Side-chain swaps in a minibinder against an Alteromonadaceae type III effector

The target is a type III effector from Alteromonadaceae, with the sequence: MSYTRLEELVAHLSEAPNTIAFGDVISLIDNTFFFTPTAFENGVIKNQENQNNGSCKLLALGQYLDLSNEQTLALFGSFYRDDVLNHPEGDDHGNIRNFMQTGHAGVTFEQFPLVLKG

The starting minibinder has the sequence: QRVYSPEEEAASRFFMRVQRFRKSPEFQRVRDERFREAFKAFNRRVLGYIAAIFSGKASRAEARRLVAEMETAEGKELDELQARAEELLARQ

Predicted complex (target, then binder):
Amino acid sequence: MSYTRLEELVAHLSEAPNTIAFGDVISLIDNTFFFTPTAFENGVIKNQENQNNGSCKLLALGQYLDLSNEQTLALFGSFYRDDVLNHPEGDDHGNIRNFMQTGHAGVTFEQFPLVLKG
Amino acid sequence: QRVYSPEEEAASRFFMRVQRFRKSPEFQRVRDERFREAFKAFNRRVLGYIAAIFSGKASRAEARRLVAEMETAEGKELDELQARAEELLARQ
């Protein structure tokens, strides 16, 4: 389901967070914000500039909208719901798996990567 | 893209006022913890209004009532938060 406005994502998070698609959220971010690739830490995971830009965008959006840890995880769509939750012993999606442990408290950006357009 | 109701458009205008405040140098520079907690509670209430209005479940009459409530009660709170931010910055 595509979004034109942040408000639509906010409503989707409230009504049916388990149906959110990663690509739809990335598209919303790219249409709403200027994105500056930046280094960021996520608990023990250290991401260099331009590493894991999808995670960079989604974790930053979660902070921007003051989303809970659970709401922020929902933004990852099937990467969270299927790839991570169905394979708890897996080693893929390190940023998702670590965010489940330390949440927003563990996330620090070298500079905040999102600037609202307009 | 879908057509937005007058209520959704009004709610979006208020939401954008809140986001512009968050973006402002004034908001970004305030360090006071009680101010930050008050804004967080305020923001949570605003997000609740947005979710209800944009969900498609509210009748037109209910959406209209939610917008009016948000614009008056939360509009007053936004004005107070903005004034408080200026006051706190003057003391920093």

All structures and outcomes described here are computed predictions, and none has been verified by measurement.

If Q19L were made in the binder's first helix, binding to the target would probably improve. Glutamine and leucine both rest against target Y64, so the gain plausibly comes from replacing a polar amide with a hydrocarbon better suited to an aromatic ring. Elsewhere, binder A51 meets target V10, while binder M16 leaves target L116. This design becomes the incumbent, the best so far and the basis for further swaps.

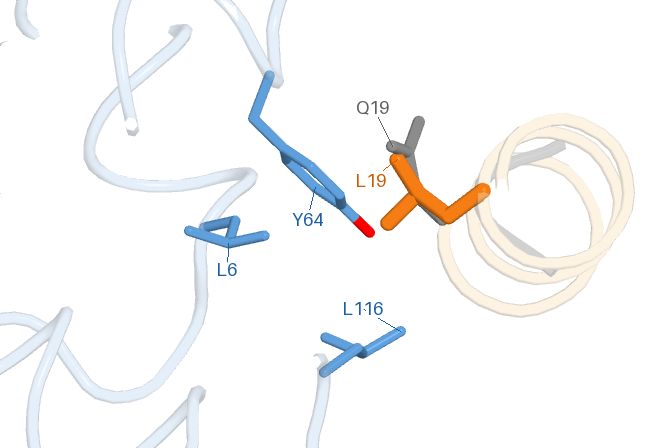
Q19L beside target L6, Y64 and L116, with the old side chain in gray, the new one in orange and target residues in blue. Dashes in these pictures mark polar contacts in a single prediction; the discussion ignores those that don't recur across predictions.

Once I50V is introduced into the binder's third helix, the predicted interaction persists essentially unaltered. Valine is a carbon shorter than isoleucine but remains branched and nonpolar, and it still reaches target E7 and V10, which may be all this position requires. The incumbent keeps I50.

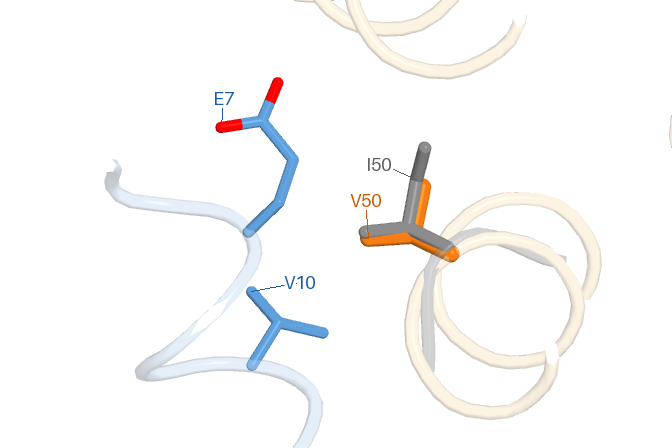
I50V with target E7 and V10.

Against the target, the Y4R variant is predicted to perform worse than the incumbent. In the loop that opens the binder, tyrosine lies against target R5 and E8 and hydrogen-bonds to E8. Arginine retains only the R5 contact, bringing positive charges together, and the salt bridge from binder E9 to target R5 disappears. Both repulsion and lost contacts may contribute, and the swap is dropped.

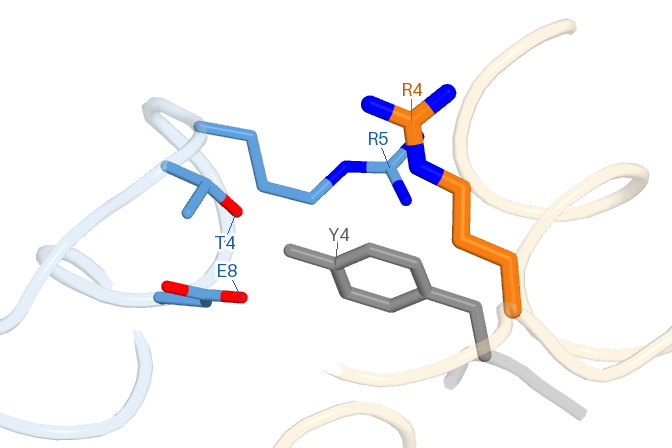
Y4R with target T4, R5 and E8.

For A51G, in the binder's third helix, modelled binding is about unchanged relative to the incumbent. The alanine methyl group touches target V10, whereas glycine scarcely reaches V10 or A11. That small contact appears dispensable, although removing it brings no advantage, and alanine stays.

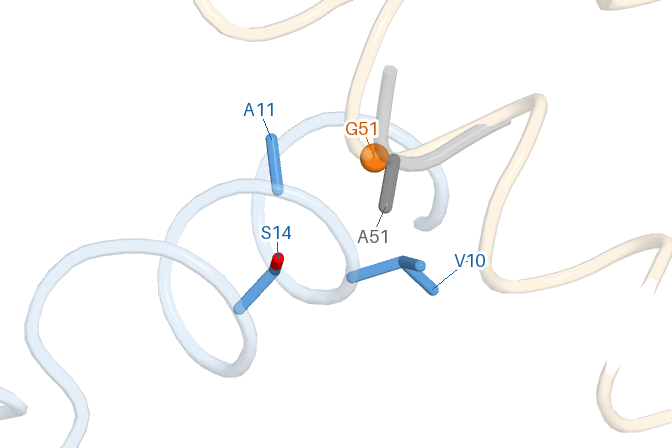
A51G with target V10, A11 and S14.

The predicted effect of S12E on binding, judged against the incumbent, is neutral. Serine in the binder's first helix hydrogen-bonds to target R5 and E7. Glutamate lies against both, forming a salt bridge with R5 but approaching the like charge of E7. Attraction and repulsion may roughly cancel, and the swap is not kept.

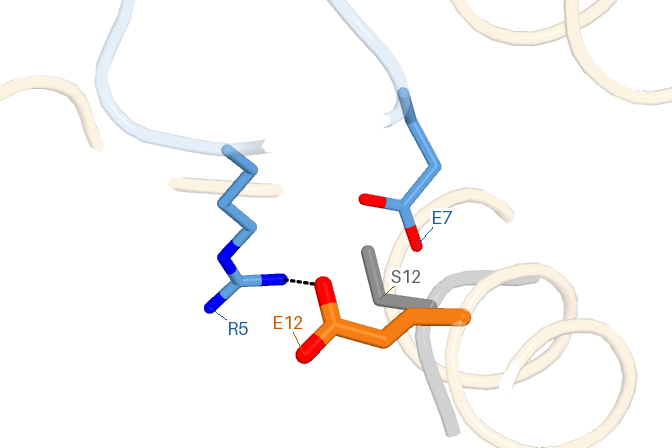
S12E with target R5 and E7.

If S12A were made instead, binding would probably be little affected. Alanine gives up the hydrogen bonds to target R5 and E7 and makes only glancing contact with them. Either those bonds contribute little, or changes elsewhere, including a new salt bridge from binder R2 to target E8, compensate. The incumbent stands.

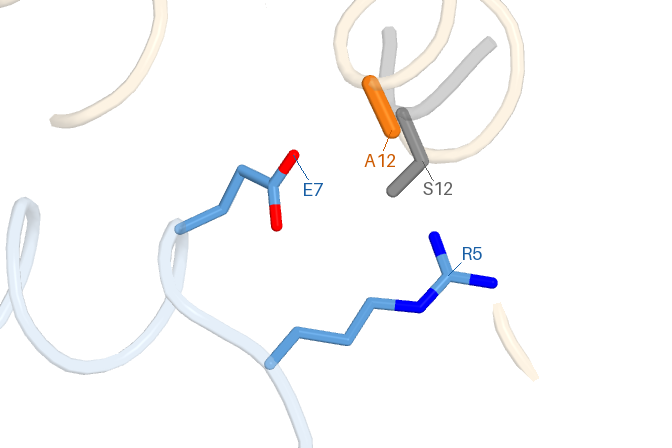
S12A with target R5 and E7.

Once K57R is introduced into the loop after the binder's third helix, the modelled interaction remains about as strong. Lysine rests against target E15 and forms a salt bridge with it; arginine keeps the bridge without the close fit. Either positive side chain seems adequate opposite this acid, and lysine is retained.

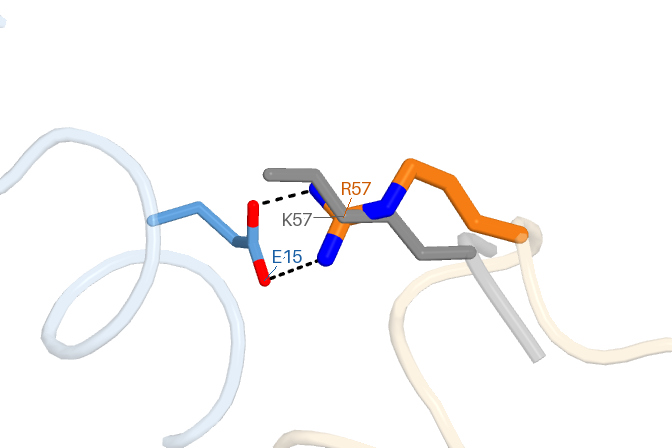
K57R with target E15.

The L47F variant is expected to perform on par with the incumbent. Leucine in the binder's third helix contacts target V10, and the larger phenylalanine extends to L65 and L67 as well. Binder R22 and K40 gain salt bridges to target D66, while binder A51 loses target V10 and binder S12 loses its hydrogen bond to target R5. The ring appears to be accommodated without net benefit and is not carried forward.

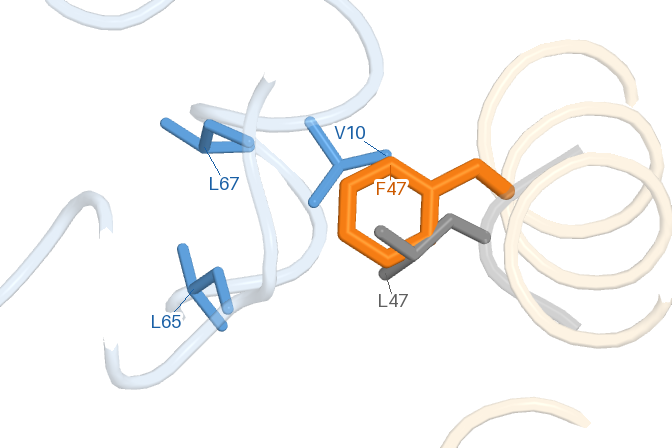
L47F with target V10, L65 and L67.

With S55T, at the end of the binder's third helix, predicted binding stays near that of the incumbent. Serine touches target E15, and threonine, with its extra methyl group, also touches target A11. Binder A51 meanwhile parts from target V10, perhaps offsetting the addition. Serine remains.

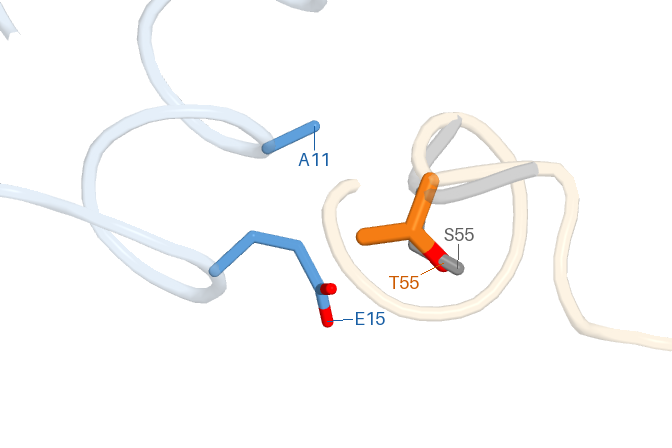
S55T with target A11 and E15.

The computed effect of I50Q is a reduction in binding. Isoleucine spans target E7 and V10, whereas glutamine holds only E7. Since valine preserves both the V10 contact and the predicted binding, the likely lesson is that binder position 50 needs a nonpolar surface against this part of the target helix. Contacts also shift elsewhere, including a new salt bridge from binder K40 to target D66, but the incumbent stays ahead.

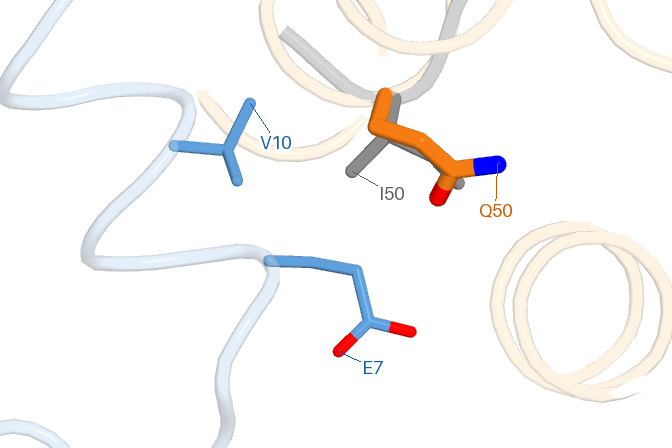
I50Q with target E7 and V10.

If L19M were made, binding would probably stay much the same. Methionine keeps the leucine's contact with target Y64 and also reaches target L65. That both serve, while glutamine ranks lower, suggests that hydrophobic character matters more than exact shape at binder position 19. Leucine is kept.

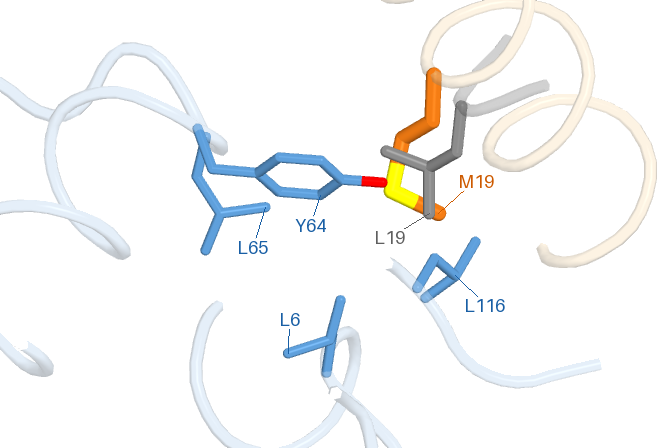
L19M with target L6, Y64, L65 and L116.

Once R20Q is introduced into the binder's first helix, the predicted interaction holds steady. Arginine only brushes target G118, and glutamine only brushes target L116, so the position seems too peripheral for this change to matter. Binder M16 regains contact with target L116, but the incumbent is not displaced.

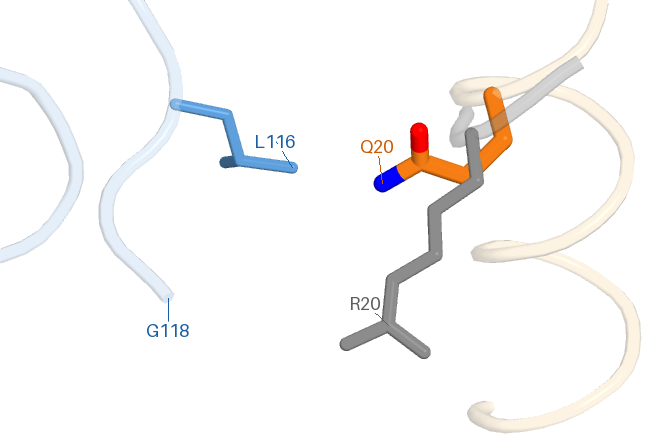
R20Q with target L116 and G118.

The Y4D variant is predicted to bind less well than the incumbent. Aspartate forms a salt bridge with target R5 but forfeits the tyrosine's packing and its hydrogen bond to target E8. Binder E9 loses its own bridge to R5, and binder R22 loses its hold on target Y64. Opposite charges at binder position 4 thus both fall short, which points to their shared losses, the tyrosine contacts and the E9 bridge, more than to charge alone. Tyrosine stays.

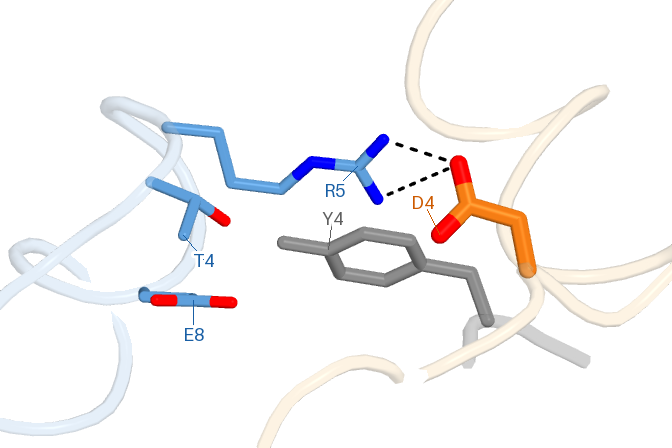
Y4D with target T4, R5 and E8.

For E74L, in the binder's fourth helix, predicted binding improves relative to the incumbent. Neither glutamate nor leucine makes steady contact with the target, so direct contacts do not explain the result. Elsewhere, target D66 gains a salt bridge from binder R22, a hydrogen bond from binder N43 and, at its backbone, a hydrogen bond from binder R44. Leucine may settle the binder's helices in a way that favors these interactions, though that is conjecture. This design, carrying Q19L and E74L, becomes the incumbent.

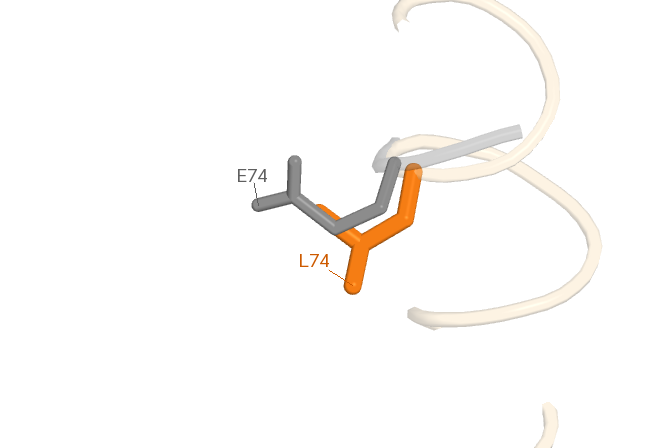
E74L on the binder, with no target residue near enough to be drawn.

The expected effect of R44T, judged against the new incumbent, is neutral. Arginine in the binder's third helix hydrogen-bonds to the backbone of target D66, while the shorter threonine makes no lasting contact. That bond is therefore unlikely to account by itself for the benefit of E74L. The swap is not adopted.

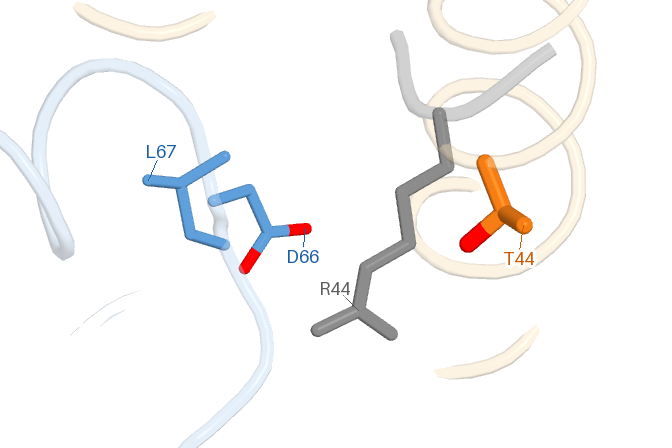
R44T with target D66 and L67.

If A90R were made, near the end of the binder's fourth helix, binding would probably be unaffected. Neither alanine nor arginine engages the target steadily, and no other contacts change, consistent with a charge added away from the interface. The incumbent keeps alanine.

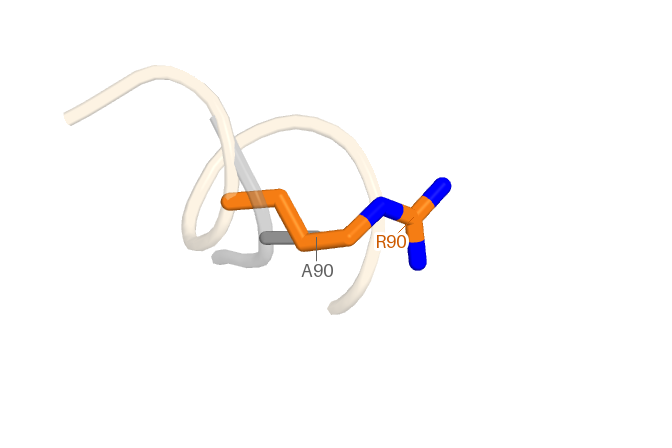
A90R on the binder, with no target residue near enough to be drawn.

Once R22L is introduced into the binder's first helix, the modelled interaction weakens. Arginine hydrogen-bonds to the backbone of target Q63 and Y64, lies against Y64 and forms a salt bridge with D66. Leucine only grazes Y64 and D66. A long, positive hydrogen-bond donor probably suits this spot, where a target helix ends beside an acidic loop residue. New contacts from binder F15 and L19 to target L65 do not make up the difference, and arginine is retained.

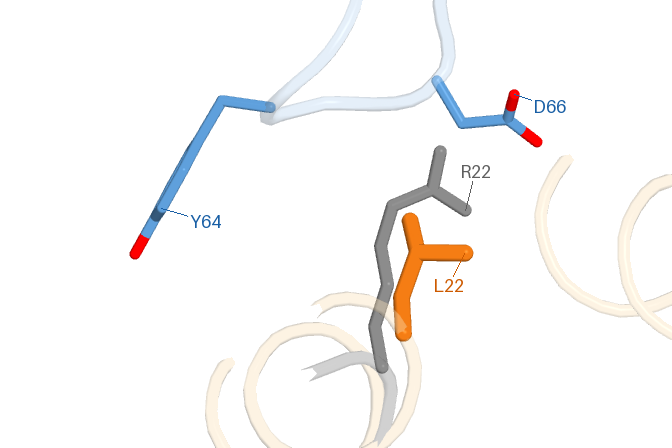
R22L with target Y64 and D66, the old binder laid onto the new pose.

The N43S variant is predicted to perform about as well as the incumbent. Asparagine in the binder's third helix hydrogen-bonds to target D66 and the backbone of target L65. Serine lies against D66 and still bonds to it, but loses L65, and binder K23 loses its bond to the backbone of target L116. A smaller polar side chain appears sufficient here, but the swap is not kept.

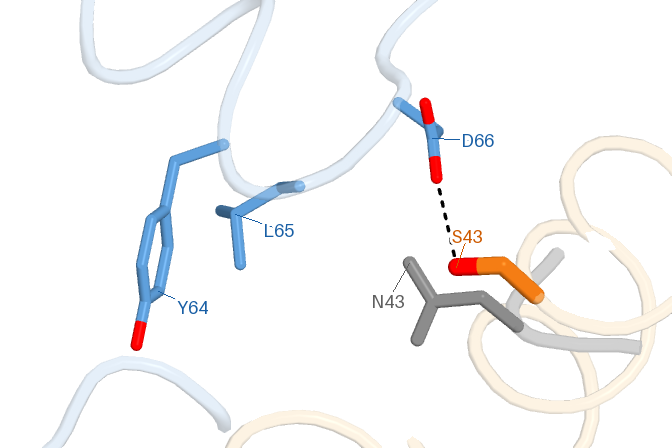
N43S with target Y64, L65 and D66.

The best design overall carries Q19L and E74L and ranks far above the starting design in predicted binding. Its sequence is: QRVYSPEEEAASRFFMRVLRFRKSPEFQRVRDERFREAFKAFNRRVLGYIAAIFSGKASRAEARRLVAEMETALGKELDELQARAEELLARQ

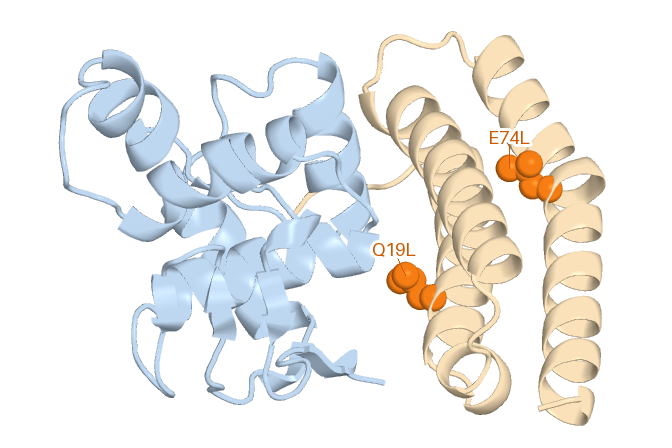
The whole final complex, with the target in pale blue, the binder in pale orange and the side chains that differ from the start as orange spheres.

Taken together, the predictions favor a binder whose first and third helices present nonpolar side chains flanked by well-placed polar ones. Binder position 19 does best with leucine or methionine against target Y64, and position 50 with isoleucine or valine against target V10. Binder R22 appears to anchor the target backbone at Q63 and Y64 while pairing with D66. Binder Y4 covers target R5 and E8, alongside the salt bridge from binder E9 to R5. Away from the interface, leucine is preferred to glutamate at binder position 74, apparently for indirect reasons.

Binder positions 12, 20, 43, 44, 47, 51, 55, 57 and 90 tolerate the individual swaps tried, and an added contact at these sites does not in itself raise predicted binding. What the predictions disfavor is glutamine at the nonpolar positions 19 and 50, a charge of either sign in place of binder Y4, and a nonpolar leucine in place of binder R22.